# Editing a minibinder against an HTH LytTR-type domain-containing protein

The starting design is a 64-residue minibinder that lays its fourth strand alongside a strand of its target, an HTH LytTR-type domain-containing protein. All structures and binding outcomes here are computer predictions, not measurements.

Target sequence: MTVERDREMKIEDEMKRALLAYKSRIPSAPVQIMVPEGRNIYFFKAADILYLQGDYDNVKLIMRRGKEKVIRGRLDRIAELFEKHGFLRIQVSYLVNGRYILGMDKKQVVLKGNVTFKISPKYQKKVFEELKVFQKEAKKE

Starting design: MKNYTEKEAYEIGKDFLKEFGFKDFEIYEVKDDDELYVVRAKDKKNRLRIEIDEDGMIPMFKRE

In silico complex, binder last:
């Protein structure tokens, strides 16, 4: 086993622990997320959503039990409403619900149902740093 | 499938509108729409639509 592989394994172990700390801080209580869309106001149950997928001026919510919902809007704007409720930005077009992350490393995340997403290079550092900040906050309490 | 009645849907819609800040409104329709009740209300400026699901939660509210 090379020195490079040892470093990679230690980084992966640190990411695993940070993910566990992150997930333990997501509230277990029911949460609804209020999303305005023109004259509509949606109230989504956070636990019902697996991930959000942006597609130009639409955002698709991939939900439990095979359900989907499309709302009009840019993911950049809509993501702000979800990120404070345990959702994690992993690509410009993908926001995943931390409740349903089964595992992750530096470059990818595995969601419930064994769906794998890459973490784009743009977000890899931010995701790691965000998890580490959350891990530090957990130790204070 | 729904665990509550049309009369209860009326009260859920009424309570939601009060909580959301509407004061002088009239509910003029409560419709059983398969998996939802739809409550429609109006005030001097607005026509309002409230969807209420099988559990009595409100997935959507709209100004028509």
């Amino acid at each position: 086993m090379t020195v490079e592989r040892d470093r990679e394994m230690k980084i992966e172990d640190e990411m695993k622990r940070a993910l566990l700390a992150y997930k333990s801080r997501i509230p277990s209580a029911p949460v609804q997320i209020m999303v305005p869309e023109g004259r509509n106001i949606y109230f989504f149950k956070a636990a019902d959503i697996l991930y959000l997928q942006g597609d130009y001026d639409n955002v698709k919510l991939i939900m439990r039990r095979g359900k989907e919902k499309v709302i009009r809007g840019r993911l950049d704007r809509i993501a702000e409403l979800f990120e404070k409720h345990g959702f994690l930005r992993i690509q410009v077009s993908y926001l995943v619900n931390g409740r349903y992350i089964l595992g992750m490393d530096k470059k990818q995340v595995v969601l419930k149902g064994n769906v794998t997403f890459k973490i784009s290079p743009k977000y890899q550092k931010k995701v790691f740093e965000e998890l580490k900040v959350f891990q530090k906050e957990a130790k204070k309490e | 499938m729904k665990n509550y009645t049309e009369k209860e849907a009326y009260e859920i819609g009424k309570d939601f509108l009060k909580e959301f800040g509407f004061k002088d409104f009239e509910i003029y329709e409560v419709k059983d729409d398969d998996e939802l009740y739809v409550v429609r209300a109006k005030d001097k400026k607005n026509r309002l639509r409230i969807e209420i699901d099988e559990d009595g939660m409100i997935p959507m509210f709209k100004r028509e």

Binder Pro59, Phe61 and Arg63 make backbone hydrogen bonds with target Phe43, Ile41 and Arg39, respectively. Between them, Met60 and Lys62 rest against target Tyr42 and Asn40. From the binder's first helix, Phe16 meets target Phe43, and Phe20 covers target Met34 and Ile41. In a binder loop, Met57 touches target Gln32 and Lys45, and Asp53 forms a salt bridge with that lysine.

Each mutant is built on the running best, initially this design.

## F61Q/R63Q/E64P

Would F61Q/R63Q/E64P bind better or worse than the running best? Worse, the prediction says. Binder Phe61 lay against target Ile41, with Arg63 and Glu64 near target Arg39; the mutant has no reliable placement. Polar glutamine may suit the isoleucine poorly, though the edits cannot be separated.

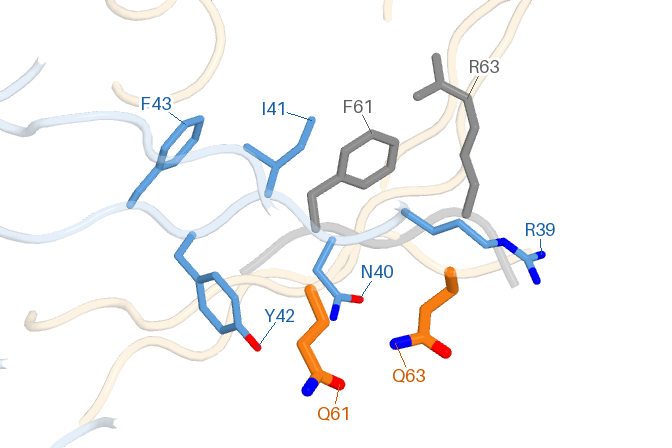
F61Q and R63Q by target Arg39 through Phe43, with old side chains gray, new ones orange and target residues blue. In every panel, a dashed line is a polar contact in that particular model; the text goes by what most predictions agree on, which may be fewer bonds.

## F16W/F20T/K62E

Does F16W/F20T/K62E make the binder less sticky? Yes, it is predicted to. The helix rings covering target Met34, Ile41 and Phe43 give way to a bulkier ring and a small polar group, while the charge beside target Asn40 reverses. Any of these could explain why no clear docking emerges.

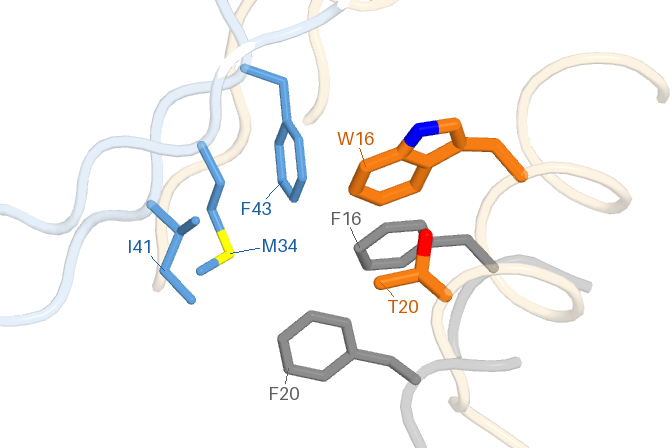
F20T and F16W near target Met34, Ile41 and Phe43.

## F16L

Should F16L bind worse than the running best? Yes, it is expected to, and its position on the target becomes uncertain. Leucine keeps the hydrophobic character of binder Phe16, so the contact with target Phe43 probably depends on the ring's shape and reach.

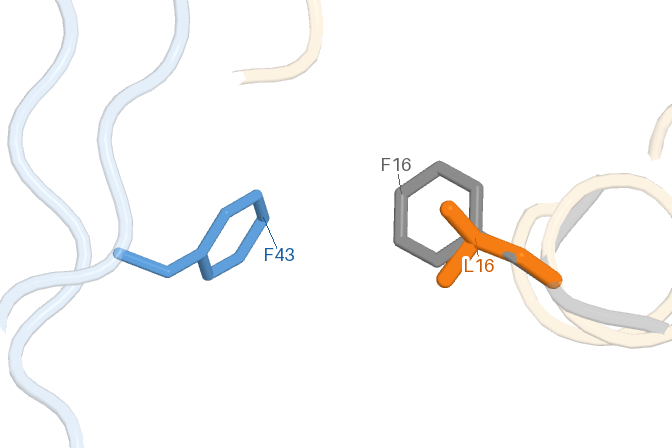
F16L by target Phe43, overlaid on the earlier pose.

## F20I/F61L/E64D

Is F20I/F61L/E64D neutral for binding? No, it is modelled as detrimental, with no dependable arrangement. Both binder rings touching target Ile41 become smaller aliphatic groups, perhaps leaving it poorly covered. Binder Glu64 only grazed target Arg39.

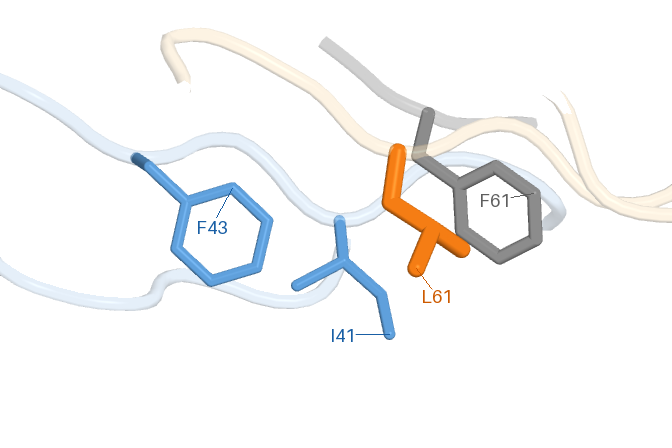
F61L beside target Ile41 and Phe43.

## F16L/F20Q/E64L

Would F16L/F20Q/E64L bind better or worse? Predicted binding is worse, and the new contacts are unclear. F16L is already unfavorable alone, and Gln20 puts a polar amide where the binder met hydrophobic target Met34 and Ile41.

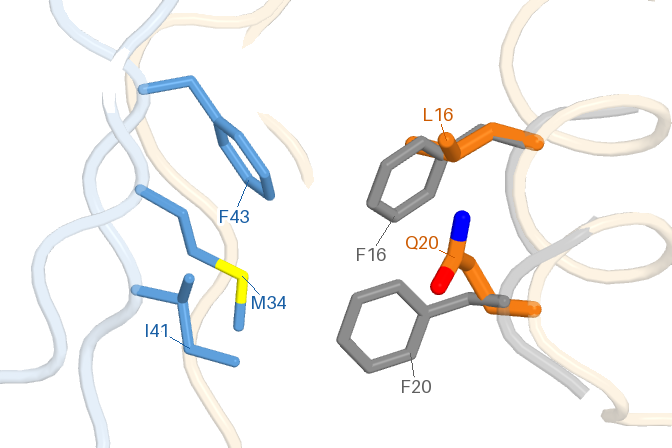
F20Q and F16L by target Met34, Ile41 and Phe43, overlaid on the earlier pose.

## F61E

With F61E, does the binder become less sticky? Yes, in the prediction, which cannot place it with confidence. Binder Phe61 covered target Ile41, and burying a carboxylate against that hydrocarbon would likely be costly.

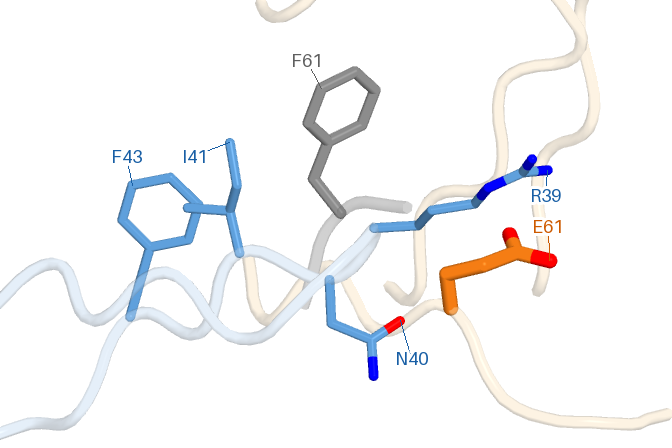
F61E by target Arg39, Asn40, Ile41 and Phe43, overlaid on the earlier pose.

## M57Q/M60T

Should M57Q/M60T bind worse than the running best? Yes, it is computed to, without a convincing fit. The binder's methionines lay against target Gln32 and Lys45, and against target Tyr42. More polar replacements may pack less well there.

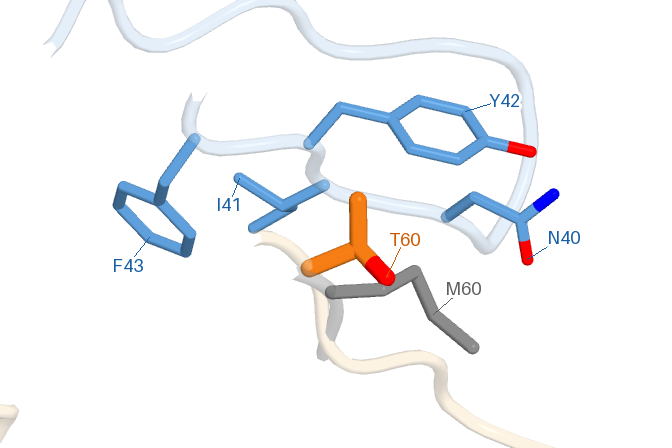
M60T by target Asn40 through Phe43, overlaid on the earlier pose.

## I58Y/M60G/R63V

Is I58Y/M60G/R63V a neutral change? No, it is predicted to harm binding, and the docking is unresolved. Glycine removes the side chain that met target Tyr42 and may loosen the binder's strand. The edits near target Phe43 and Arg39 could also contribute.

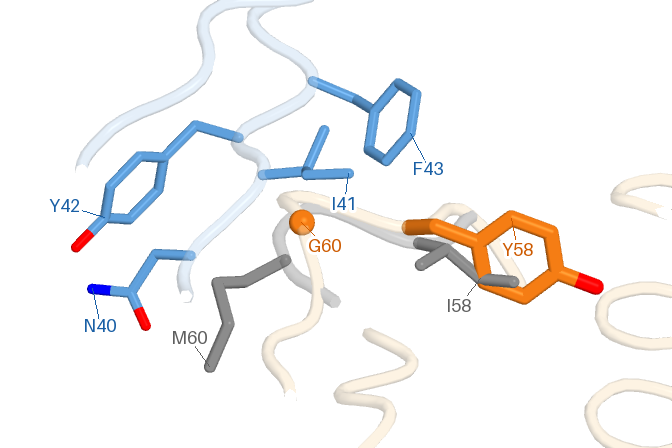
M60G and I58Y by target Asn40 through Phe43, overlaid on the earlier pose.

## M57Y/M60A

Would M57Y/M60A bind better or worse? Better, by prediction, and it becomes the running best. Binder Tyr57 retains the contacts with target Gln32 and Lys45, and Ala60 still meets target Tyr42. A broad ring may support those long polar side chains, while alanine may fit more snugly than methionine. Neither edit is tested alone.

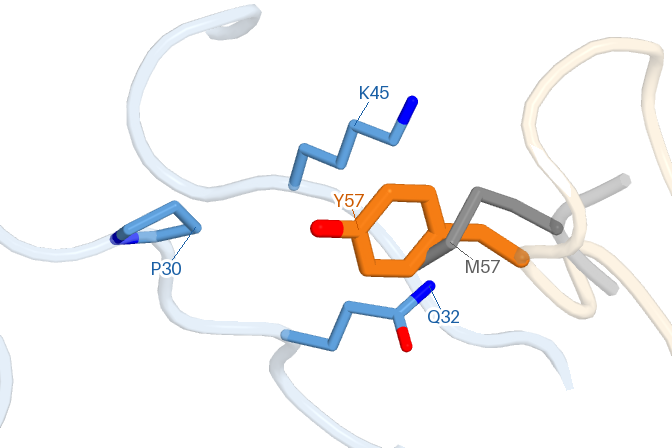
M57Y among target Pro30, Gln32 and Lys45.

## Y57F/A60S/E64Q

Does Y57F/A60S/E64Q make the binder less sticky? Yes, far less, as modelled, with no trustworthy placement. The binder loses a hydroxyl near target Gln32 and Lys45, gains one by target Tyr42, and loses a charge near target Arg39. Where the polar groups sit may matter, but no single cause stands out.

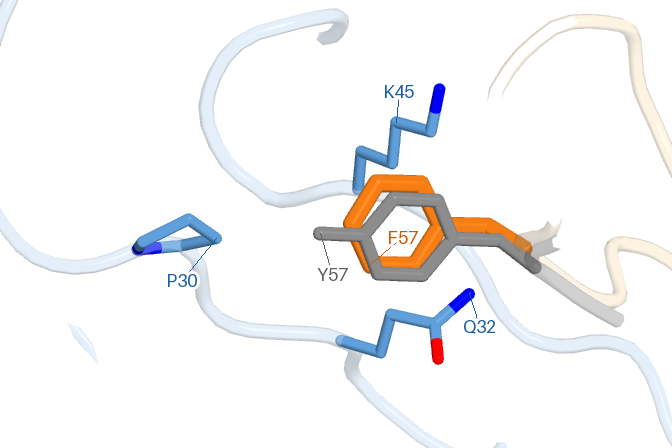
Y57F among target Pro30, Gln32 and Lys45.

## F16W/F20L/R63E

Should F16W/F20L/R63E bind worse than the running best? Yes, much worse is the prediction, and its contacts cannot be read reliably. Reshaping both helix side chains may spoil their fit against target Phe43 and Ile41. Any attraction between binder Glu63 and target Arg39 appears insufficient to compensate.

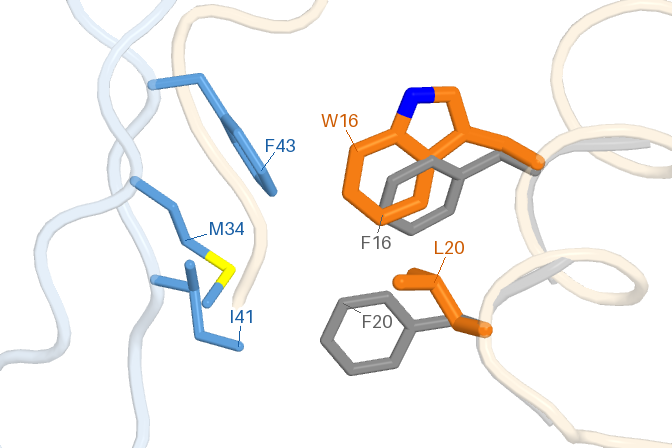
F20L and F16W by target Met34, Ile41 and Phe43, overlaid on the earlier pose.

## I58N/F61I/R63Q

Is I58N/F61I/R63Q neutral for binding? No, the computed loss is large, and the binder finds no definite position. Asparagine replaces a hydrophobic contact with target Phe43, and beta-branched isoleucine replaces the ring on target Ile41. Either could disturb packing, while the effect of binder Gln63 is unknown.

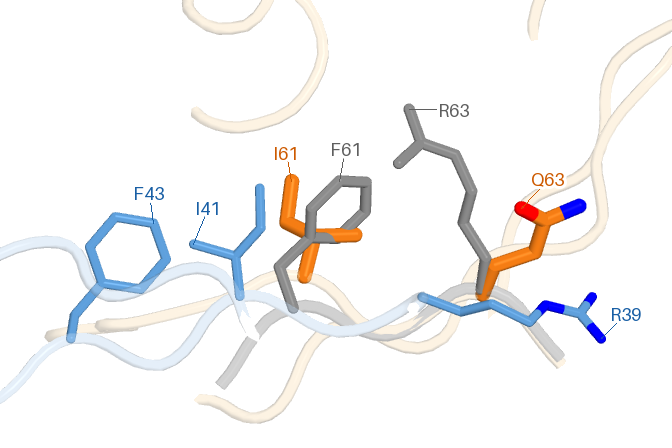
F61I and R63Q by target Arg39, Ile41 and Phe43, overlaid on the earlier pose.

## I58V

Would I58V bind better or worse? Neither: predicted binding is about the same, so the running best stands. Valine still reaches target Phe43, suggesting that isoleucine's extra carbon is dispensable. Backbone hydrogen bonds from binder positions 58 and 64 to target Gln32 and Arg39 disappear at little apparent cost.

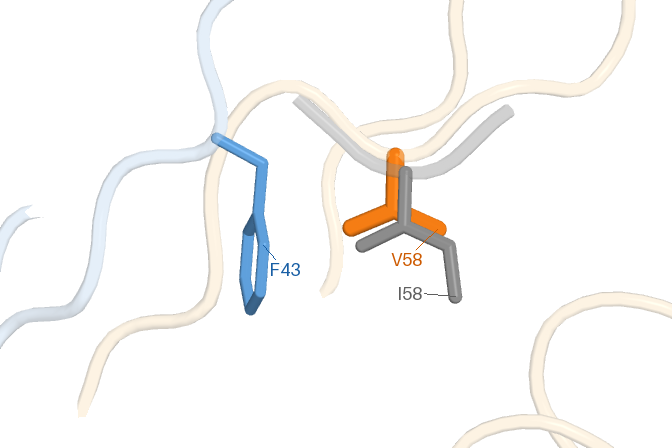
I58V beside target Phe43.

## E11Q/I58V/F61L

With E11Q/I58V/F61L, does the binder become less sticky? No, it is predicted to be stickier, and all three edits carry forward. Binder Val58 keeps the contacts with target Gln32 and Phe43, Leu61 keeps those with target Ile41, and Phe20 now reaches target Phe43.

Smaller side chains may let the helix settle closer. F61L also appeared in a losing mutant that lacked Phe20, so its value may depend on its neighbors. Binder position 11 makes no lasting target contact before or after, though an indirect effect is possible.

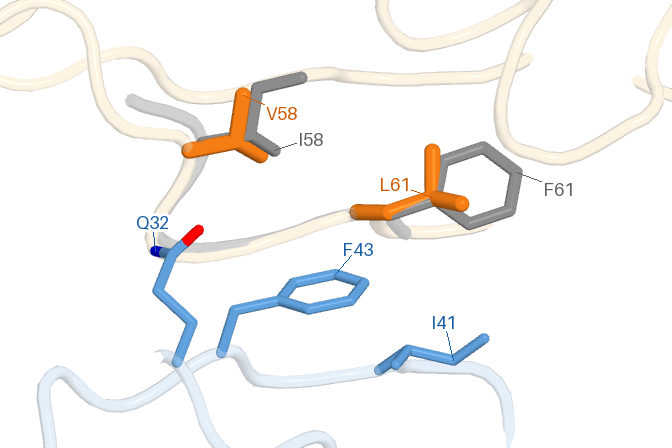
F61L and I58V near target Gln32, Ile41 and Phe43.

## P59I

Should P59I bind worse than the running best? No, it is expected to bind better, and it takes over. Binder position 59 keeps its backbone hydrogen bonding with target Phe43, so the contacts do not explain the gain. Isoleucine favors strands and has the backbone NH that proline lacks, which may steady the pairing.

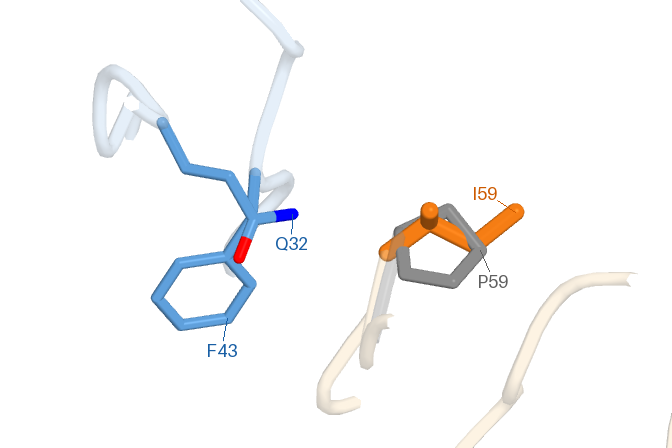
P59I near target Gln32 and Phe43.

## F16I/L61F/R63A

Is F16I/L61F/R63A a neutral change? No, it is modelled as detrimental. Binder Ile16 loses steady contact with target Phe43, and Phe61 keeps the backbone bond to target Ile41 but not the packing. These losses seem to outweigh a new backbone hydrogen bond to target Asn40 from Ala63, which still touches target Arg39.

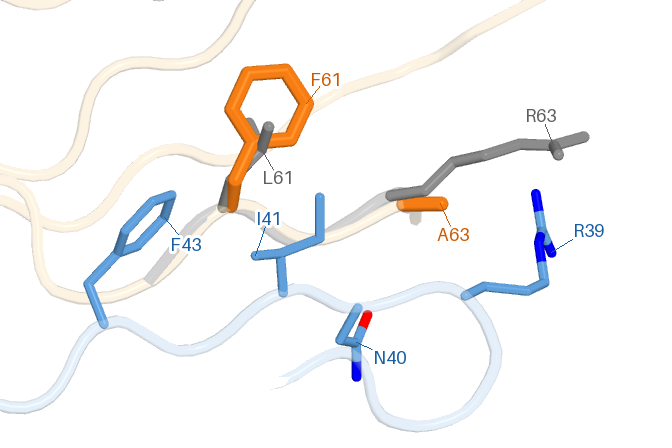
L61F and R63A near target Arg39, Asn40, Ile41 and Phe43.

## F20Y/D55F

Would F20Y/D55F bind better or worse? Worse, as computed. Binder Tyr20 holds target Ile41 but lets go of target Phe43. In the binder's loop, Asp55 formed a salt bridge with target Lys45, which Phe55 merely brushes. Either loss could account for the decline.

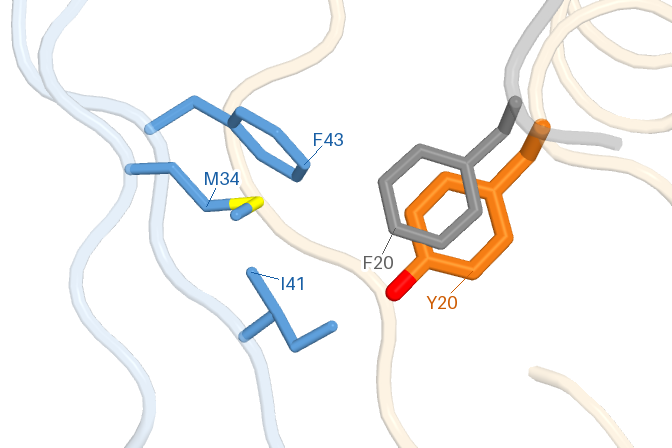
F20Y near target Met34, Ile41 and Phe43.

## F16L/V58L

Does F16L/V58L make the binder less sticky? Yes, predicted binding falls sharply. Binder Leu58 preserves the contacts with target Gln32 and Phe43, but Leu16 no longer holds that phenylalanine, and binder Phe20 leaves target Ile41. This fits the result for F16L alone, although V58L may add to the damage.

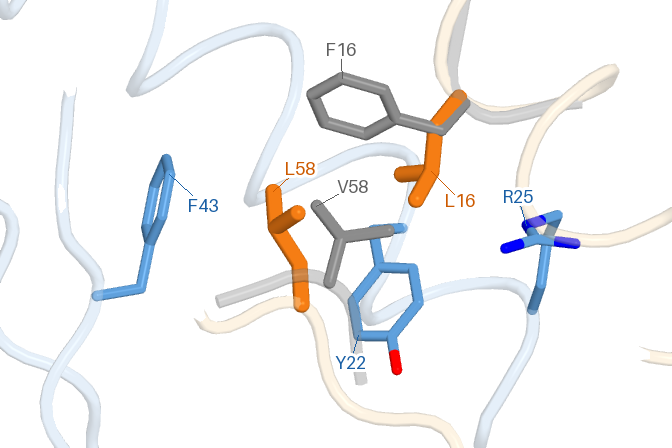
V58L and F16L by target Tyr22, Arg25 and Phe43, with the old binder overlaid on the new pose.

## The final design

The overall best is the P59I mutant, which carries E11Q/M57Y/I58V/P59I/M60A/F61L relative to the start. It is predicted to bind far better than the starting design, with a confidently modelled interface.

Final design: MKNYTEKEAYQIGKDFLKEFGFKDFEIYEVKDDDELYVVRAKDKKNRLRIEIDEDGYVIALKRE

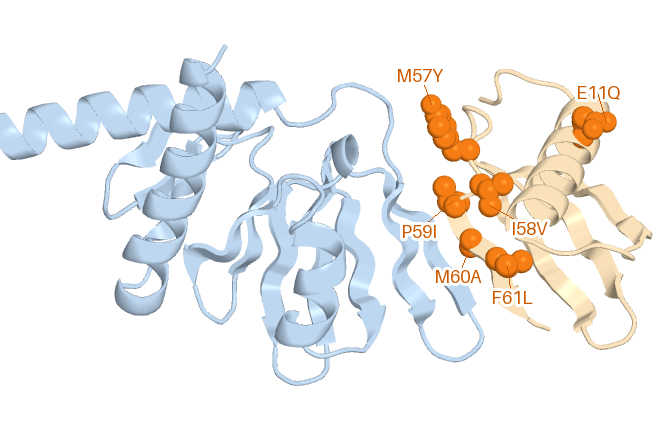
The final complex, with the target pale blue, the binder pale orange and side chains that differ from the start as orange spheres.

## What this target wants

The predictions favor a binder strand that pairs with target Phe43 and Ile41 through positions 59 and 61, with isoleucine preferred over proline at 59. Around those target residues they favor a hydrophobic cluster: phenylalanine at binder positions 16 and 20, valine or isoleucine at 58 and, in this setting, leucine at 61.

The favored design also sets a small Ala60 against target Tyr42, an aromatic Tyr57 against target Gln32 and Lys45, and acidic Asp53 and Asp55 beside that lysine.

The clearest things to avoid are leucine at binder position 16 and glutamate at 61, each unfavorable alone. Replacing Phe20 or Asp55, or putting glycine or a polar residue at 60, also accompanies weaker predicted binding, though these are seen only alongside other edits.